# Mutating a minibinder against a U-box domain-containing protein

The target is a U-box domain-containing protein from Mesangiospermae.

Target sequence: MVDEALAILAILASHHEGRAAIGQADTIPVLLEVIRTGSPRNRENAAAILWSLCTSNLEQLKIAKDFGAEEALKDLSETGTDRAKRKAGSILELLQQLEVKEDAVSLSSL

Starting minibinder: QRRRARELYEELLRLLDRIEAGDRDREGLRREFFEILDEFFEVLAEAISSPRIAEAFRRIRRAIRRYRRRRQ

A model of the two together, with the target as the first chain:
């Protein structure tokens, strides 16, 4: 059942309206929990959903960072399926870029 | 349970296709989509034996309900 639920969420996230609905839902902490502890297939689907949310919305990427996405995705990038590893790598690159931007903003506010 | 969840999943896919195709009654389709999505996650939460995962789906369902209220 969880694998079916994540599969439908991944499909929803590939559509504009579905992605908007998921992005307004508080889904990122749940997705990260699945990435940490799920089956290989569930981790892959959760990473795909997270990728969809984070590539289209900076606020979603910040939420992911706040809930420890970097550590979870580093583990996934080493232990996941090939597709999960690719998604993890893509999100980690976004997190690196966000960290650089946040450091620049913080310094400018001094 | 699982049979019902599969039926709801298939209906959700049909509704998404119609919404993306630009059906005349997009607002009616969106309302129906979210009604079915709410039932889908309710059925899943009841069928899942892991308390942690079931609670995760209940959180998603609550968040979707908040999203729907904002669109009213």
């Amino acid at each position: 059942m969880v694998d079916e639920a994540l599969a439908i969420l991944a499909i929803l996230a590939s559509h504009h309206e579905g992605r908007a609905a998921i992005g307004q839902a508080d889904t990122i902490p749940v997705l990260l929990e699945v990435i940490r502890t799920g089956s290989p297939r569930n981790r892959e689907n959760a990473a795909a959903i997270l990728w969809s949310l984070c590539t289209s919305n900076l606020e979603q990427l910040k939420i992911a960072k706040d809930f420890g996405a970097e550590e979870a995705l580093k583990d996934l990038s080493e232990t996941g399926t090939d597709r999960a590893k690719r998604k993890a790598g893509s999100i980690l690159e976004l997190l690196q870029q966000l960290e650089v931007k946040e450091d620049a903003v913080s310094l400018s506010s001094l | 349970q699982r049979r019902r969840a599969r039926e709801l999943y298939e209906e959700l896919l049909r509704l998404l296709d119609r919404i993306e195709a630009g059906d005349r009654d997009r607002e009616g389709l969106r309302r129906e989509f979210f009604e079915i999505l709410d039932e889908f996650f309710e059925v899943l939460a009841e069928a899942i034996s892991s308390p942690r995962i079931a609670e995760a789906f209940r959180r998603i369902r609550r968040a979707i309900r908040r999203y729907r209220r904002r669109r009213q």

All structures here are computed, and the effects on binding are estimates drawn from them, untested by experiment.

## Design 1

Against the target, p.Tyr9Ile is predicted to make a worse binder. Tyr9, on the binder's first helix, lies against target Ile8, and with isoleucine there the complex cannot be modeled reliably. The shorter, β-branched side chain probably cannot cover the same surface as the ring. The starting design remains the parent.

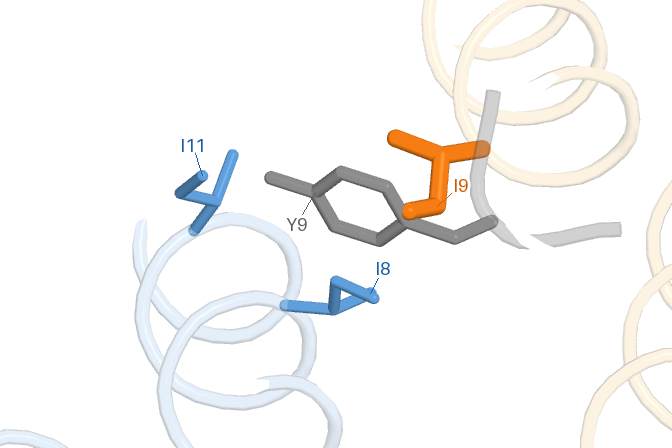
The p.Tyr9Ile site, with the old side chain in gray, the new one in orange, and target Ile8 and Ile11 in blue. Dashes in these pictures mark polar contacts in a single prediction; the text follows the consensus of the predictions, so the two can differ.

## Design 2

When p.Tyr9Leu, p.Phe41Leu and p.Arg71Ser are introduced, the predicted complex is weaker. In the parent, Tyr9 meets target Ile8, Phe41 on helix 2 meets target Leu9, and Arg71 on helix 3 forms a salt bridge with target Glu17. The mutant has no dependable placement. Losing Tyr9 could be enough, given design 1, but the effects cannot be separated. The parent stays.

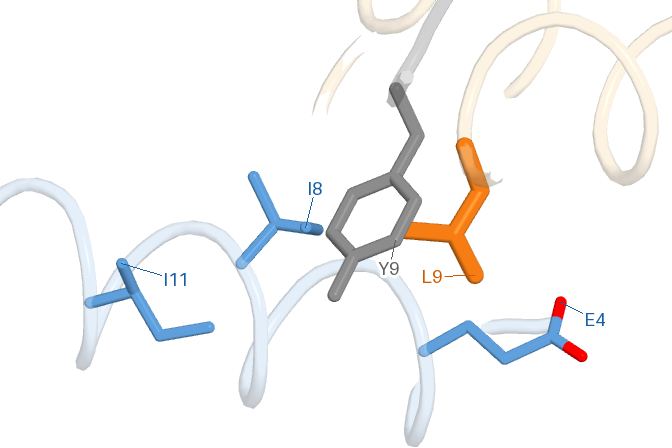
The p.Tyr9Leu mutation beside target Glu4, Ile8 and Ile11.

## Design 3

In the model, p.Tyr67Val seems to enhance affinity greatly. Tyr67, late in helix 3, lay across target Ala20, Ala21 and Gln24, whereas valine sits against Glu17 and Ala21.

Contacts shift elsewhere too. Binder Ala47 reaches target Met1, and binder Arg59 meets target Ala25 and hydrogen-bonds to its backbone. Binder Glu20 leaves target His15, and binder Ala63 leaves Ala25. My reading is that a bulky ring suits this alanine-rich patch poorly, and that valine lets the helix settle better. This design becomes the parent.

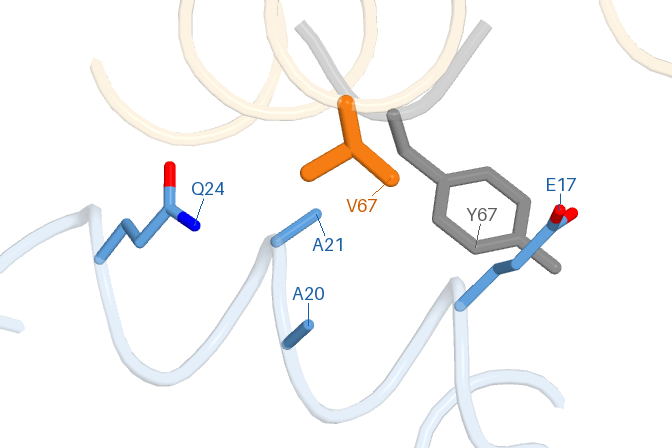
The p.Tyr67Val mutation, with the old binder laid onto the new pose, near target Glu17, Ala20, Ala21 and Gln24.

## Design 4

Together, p.Arg52Glu and p.Arg71Gln make for a poorer predicted binder. Each removes a salt bridge at one end of helix 3. Arg52 paired with target Glu33, while glutamate rests against target Val30 and puts like charges near each other. Gln71 still touches target Glu17 and hydrogen-bonds to it. The charge reversal is the likelier culprit, though it is not isolated. Neither mutation is kept.

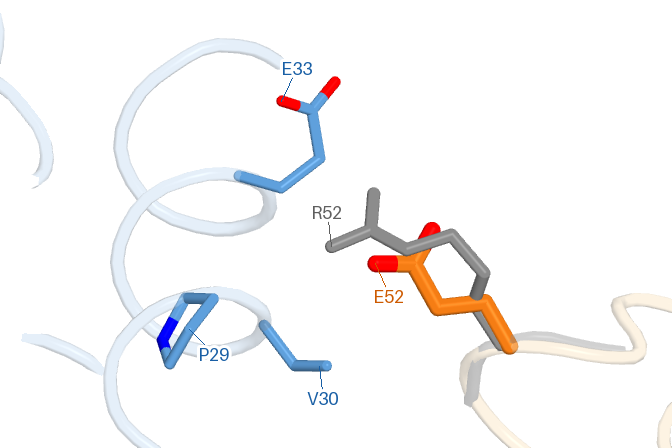
The p.Arg52Glu mutation with target Pro29, Val30 and Glu33.

## Design 5

With p.Arg52Lys and p.Ala63Met, the modeled complex is much weaker. Lys52 keeps the positive charge but loses the bridge to target Glu33 and only grazes target Val30. Ala63 touched target Ala21; methionine extends to Gln24 and Ala25 as well, and binder Phe40 picks up target Ile8. Those extra contacts may be outweighed by the lost bridge, or methionine may crowd a close approach between helices. The parent stands.

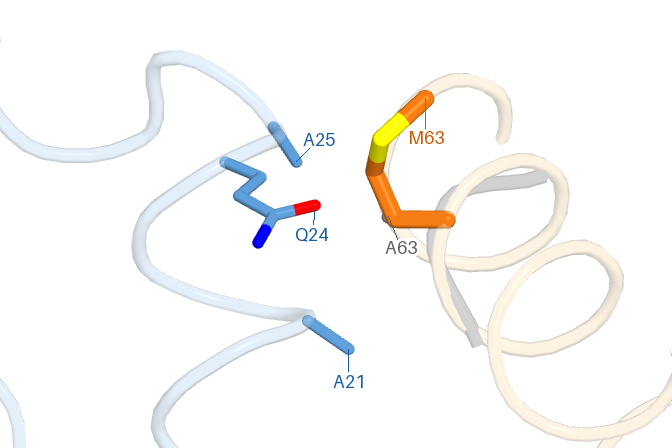
The p.Ala63Met mutation facing target Ala21, Gln24 and Ala25.

## Design 6

The combination of p.Arg30Asn, p.Phe33Tyr and p.Phe57Thr seems to diminish predicted affinity sharply, and no reliable complex emerges. Arg30 had no consistent partner in the parent, but Phe33 touched target Leu12 and Phe57 covered target Ala5 and Leu9. Adding a hydroxyl to one ring and replacing the other with a small polar residue plausibly spoils this nonpolar surface. All three are dropped.

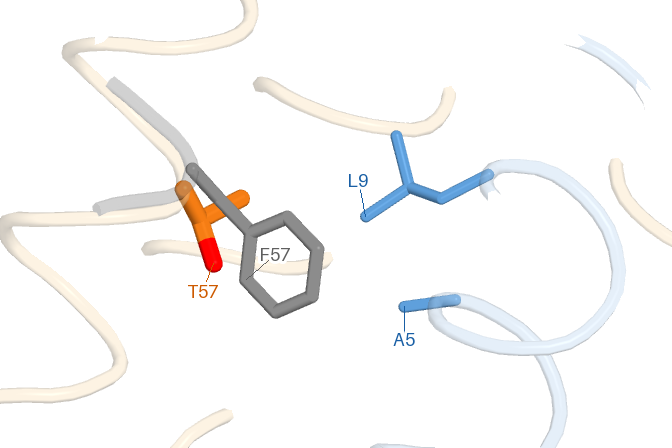
The p.Phe57Thr mutation opposite target Ala5 and Leu9.

## Design 7

Against the target, p.Arg71Lys makes for an essentially unchanged binder in the prediction. Like arginine, lysine lies along target Glu17 and forms a salt bridge with it, so the guanidinium group appears dispensable here. The parent keeps Arg71.

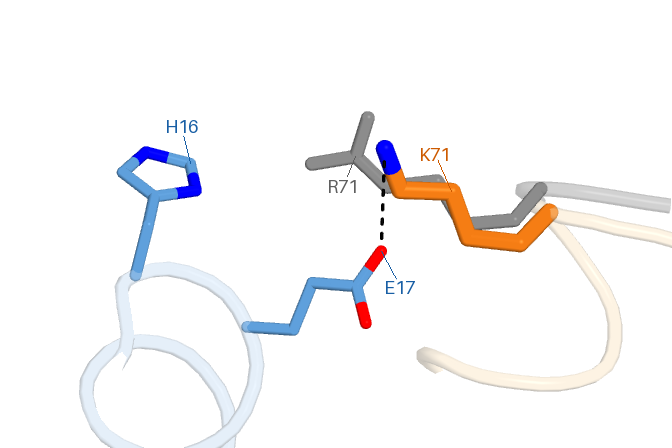
The p.Arg71Lys mutation near target His16 and Glu17.

## Design 8

When p.Tyr9Phe, p.Ala56Asp and p.Arg59Met are introduced, the computed complex is far weaker, and its geometry is uncertain. In the parent, Tyr9 contacts target Glu4 and Ile8, Ala56 contacts target Val30, and Arg59 hydrogen-bonds to the backbone of target Ala25 and Asp26. Methionine cannot make those bonds, and aspartate would put a charge against valine, so the result need not reflect the missing tyrosine hydroxyl. The parent is retained.

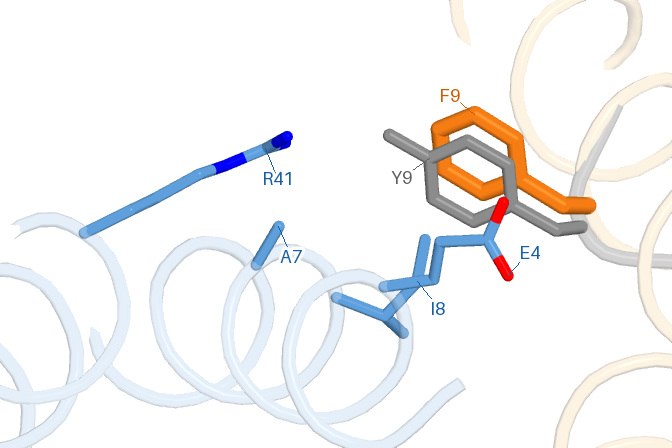
The p.Tyr9Phe variant laid onto the earlier pose, with target Glu4, Ala7, Ile8 and Arg41.

## Design 9

The pair p.Phe40Leu and p.Leu44Gln seems to cut modeled affinity severely. These residues sit a turn apart on helix 2, with Phe40 against target Glu4 and Ala5 and Leu44 against target Met1 and Ala5. The mutant cannot be placed with any certainty. Shrinking one side chain and making the other polar probably weakens the hydrophobic cover around Ala5. Neither is carried forward.

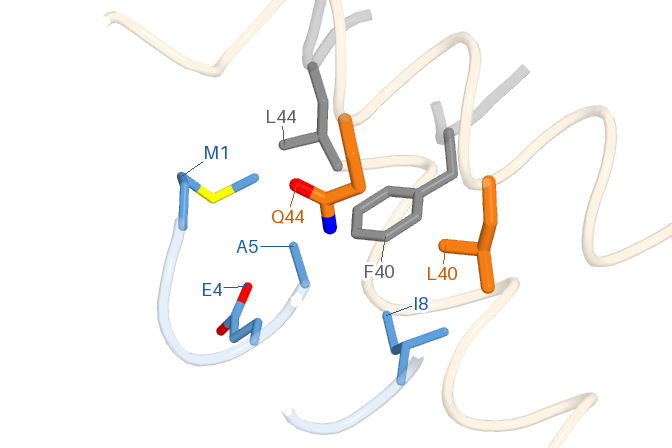
The p.Leu44Gln and p.Phe40Leu mutations with target Met1, Glu4, Ala5 and Ile8.

## Design 10

Combining p.Tyr9Val and p.Phe41Glu is expected to make a much worse binder, again without a trustworthy arrangement. Valine offers far less surface than Tyr9 did to target Glu4 and Ile8. Glutamate brings a carboxylate to where Phe41 met target Leu9, and burying that charge would be costly. Either could explain the result, and the parent stays.

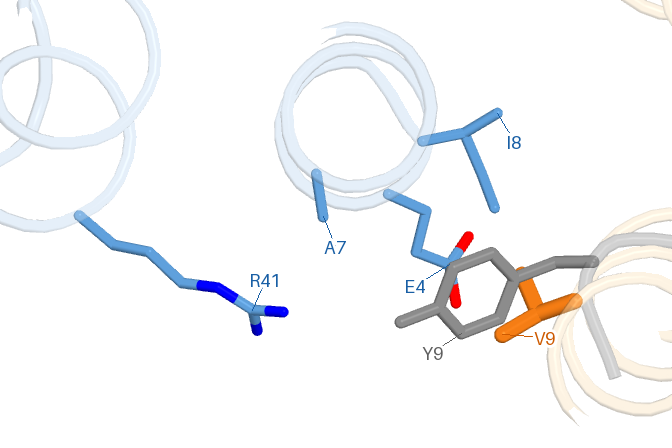
The p.Tyr9Val variant laid onto the earlier pose, with target Glu4, Ala7, Ile8 and Arg41.

## Design 11

Once p.Phe41Ile, p.Phe57Gln and p.Arg59Lys are introduced, the predicted complex is far weaker and poorly defined. Both parental rings touched target Leu9, and Phe57 also touched Ala5. Lysine may not reproduce the hydrogen bonds from Arg59 to the backbone of target Ala25 and Asp26. As in design 6, a polar residue at binder position 57 accompanies a large loss, though again with other mutations. None is kept.

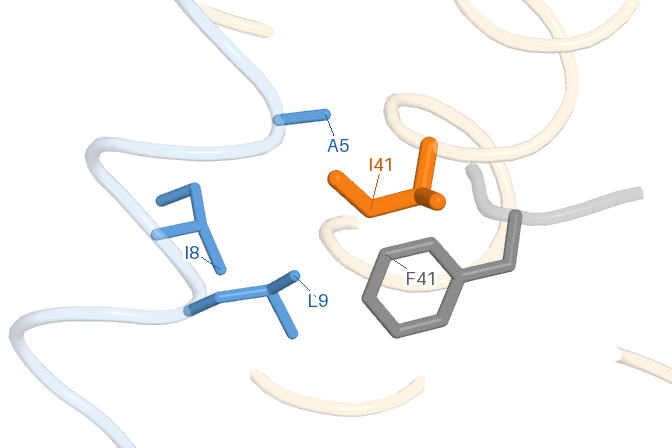
The p.Phe41Ile variant laid onto the earlier pose, with target Ala5, Ile8 and Leu9.

## Design 12

Together, p.Leu13Lys and p.Phe41Leu seem to leave predicted affinity intact. Binder position 13 only brushes target Ile8 with either side chain. Leu41 makes no lasting contact where Phe41 met target Leu9. Meanwhile binder Phe34 replaces Phe33 against target Leu12, and binder Ala47 loses target Met1. The ring at 41 thus looks dispensable in this setting, which points to the other mutations in design 2. The parent is unchanged.

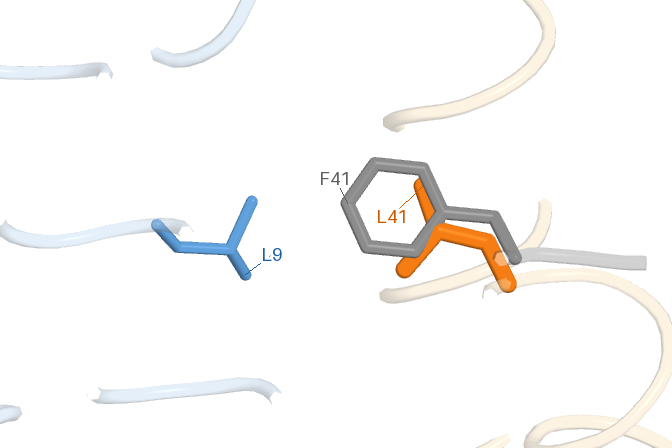
The p.Phe41Leu mutation next to target Leu9.

## Design 13

Against the target, p.Arg6Lys with p.Phe40Leu makes for a far poorer predicted binder, with no convincing docked structure. Arg6 on helix 1 formed a salt bridge with target Glu4, and Phe40 lay against Glu4 and Ala5. Since p.Phe40Leu also appears in design 9, I suspect the lost ring, although lysine may also fail to hold the bridge. Both are discarded.

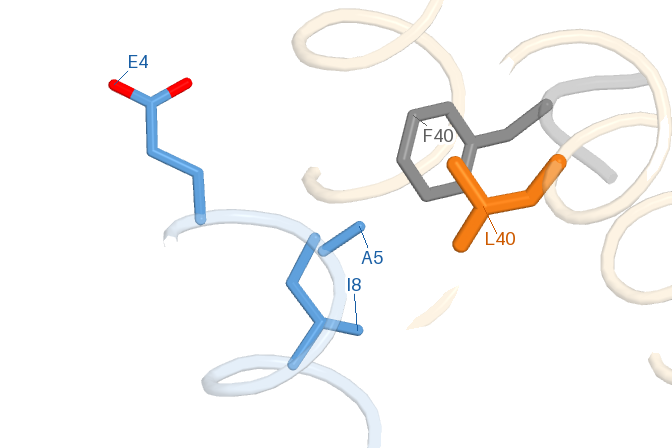
The p.Phe40Leu mutation facing target Glu4, Ala5 and Ile8.

## Design 14

When p.Arg2Tyr is introduced near the start of helix 1, the modeled complex is weaker. Tyrosine touches target Met1 just as arginine did, while binder Ala47 loses its contact with that methionine. So small a change in contacts does not really explain the result. The parent keeps Arg2.

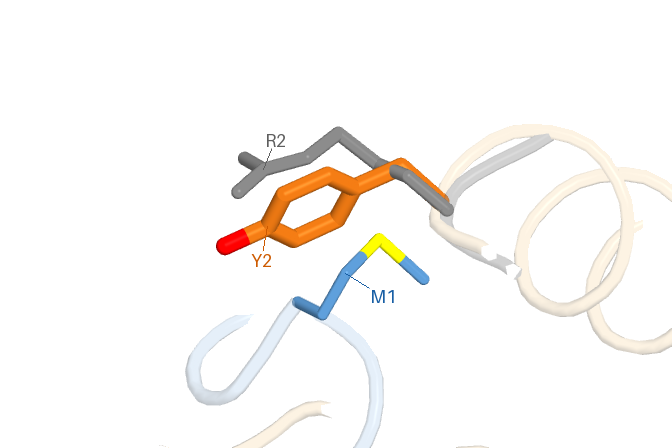
The p.Arg2Tyr mutation beside target Met1.

## Design 15

The set p.Leu16His, p.Ile64Leu and p.Arg71Asn seems to raise computed affinity substantially. Each position keeps its partner: His16 touches target Ile11, Leu64 touches target Ala21, and Asn71 lies against target Glu17, with a hydrogen bond replacing the salt bridge.

Elsewhere, binder Phe40 gains target Ile8, and binder Phe34 and Phe41 take over from Phe33 at target Leu12. Binder Ala47 and Ile48 lose target Met1 and Val2, respectively. A better seating of helix 2 may underlie the gain, but no single mutation can be credited. All three enter the new parent.

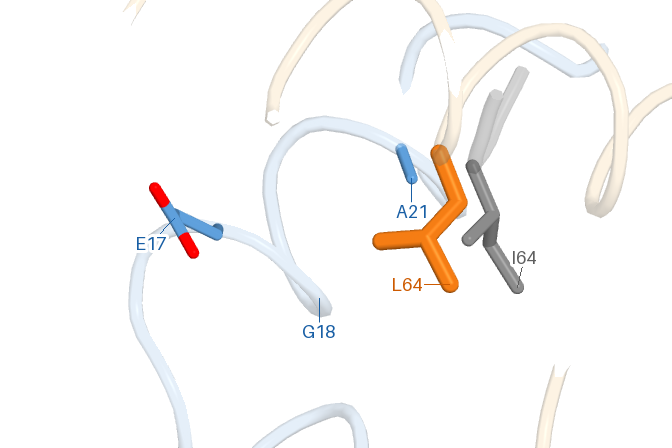
The p.Ile64Leu mutation with target Glu17, Gly18 and Ala21.

## Design 16

Adding p.Ile53Phe and p.Ile60Phe, both on helix 3, is predicted to make a better binder. Ile53 scarcely reached target Val30, whereas phenylalanine spans Val2, Val30 and Val34. Ile60 touched target Leu9, Ala25 and Thr27; Phe60 keeps Leu9 and otherwise contacts Leu12, Ala21 and Ile22.

Binder Phe33 regains target Leu12 from Phe34 and Phe41, and binder Phe57 loses target Leu9. Binder Phe40 and Phe41 gain target Glu4 and Ala5, respectively. The new rings probably fill hydrophobic space that isoleucine left open, though their shares are unknown. Both are kept.

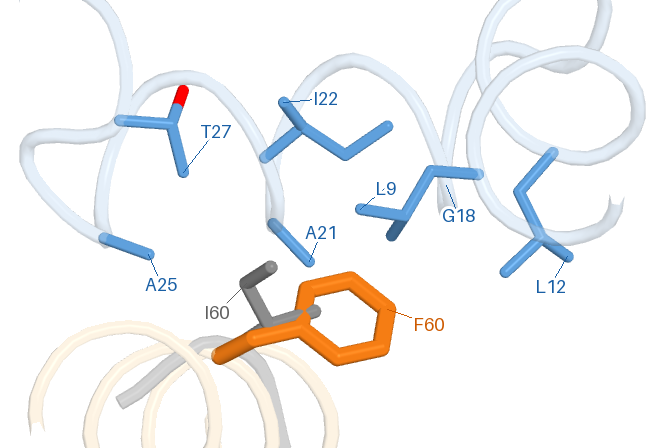
The p.Ile60Phe mutation among target residues including Leu9, Leu12, Ala21 and Ile22.

## The final design and what the target favors

Design 16 is the best overall, with a confidently modeled interface and far stronger predicted binding than the start. It carries p.Leu16His, p.Ile53Phe, p.Ile60Phe, p.Ile64Leu, p.Tyr67Val and p.Arg71Asn.

Final minibinder: QRRRARELYEELLRLHDRIEAGDRDREGLRREFFEILDEFFEVLAEAISSPRFAEAFRRFRRALRRVRRRNQ

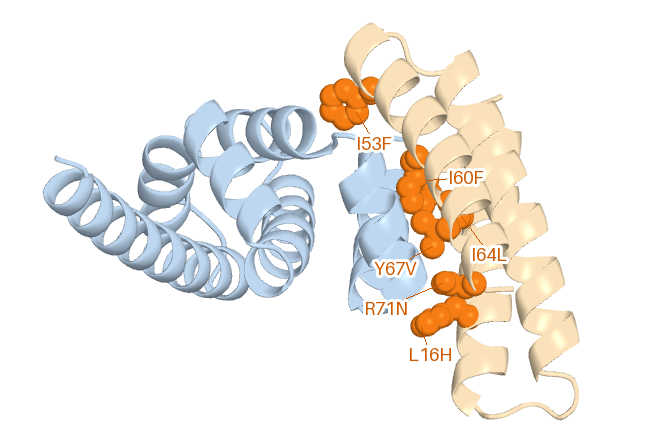
The final complex, with the target in pale blue, the binder in pale orange, and the side chains that differ from the start as orange spheres.

The predictions favor broad hydrophobic cover of the target's first helix, especially Ala5, Ile8, Leu9 and Leu12. Binder Tyr9, Phe33, Phe40, Leu44 and Phe57 supply much of it, and every design altering one of them fares worse, although only Tyr9 is changed alone. Binder position 41 can tolerate leucine. Aromatic rings at 53 and 60 are favored as a pair, reaching the target's valines and the hollow around Leu9, Leu12 and Ile22.

Opposite target Ala20 and Ala21, the models prefer a compact side chain at binder position 67, with Ala63 and Leu64 alongside. At the polar margins, they favor keeping binder Arg52 for target Glu33 and binder Arg59 for the backbone of target Ala25 and Asp26. Binder position 71 is more permissive, meeting target Glu17 with either a positive charge or an amide.

The changes to avoid, on these predictions, are shrinking binder Tyr9 or Phe40, putting polar or charged groups against the hydrophobic center, and placing a bulky ring at position 67.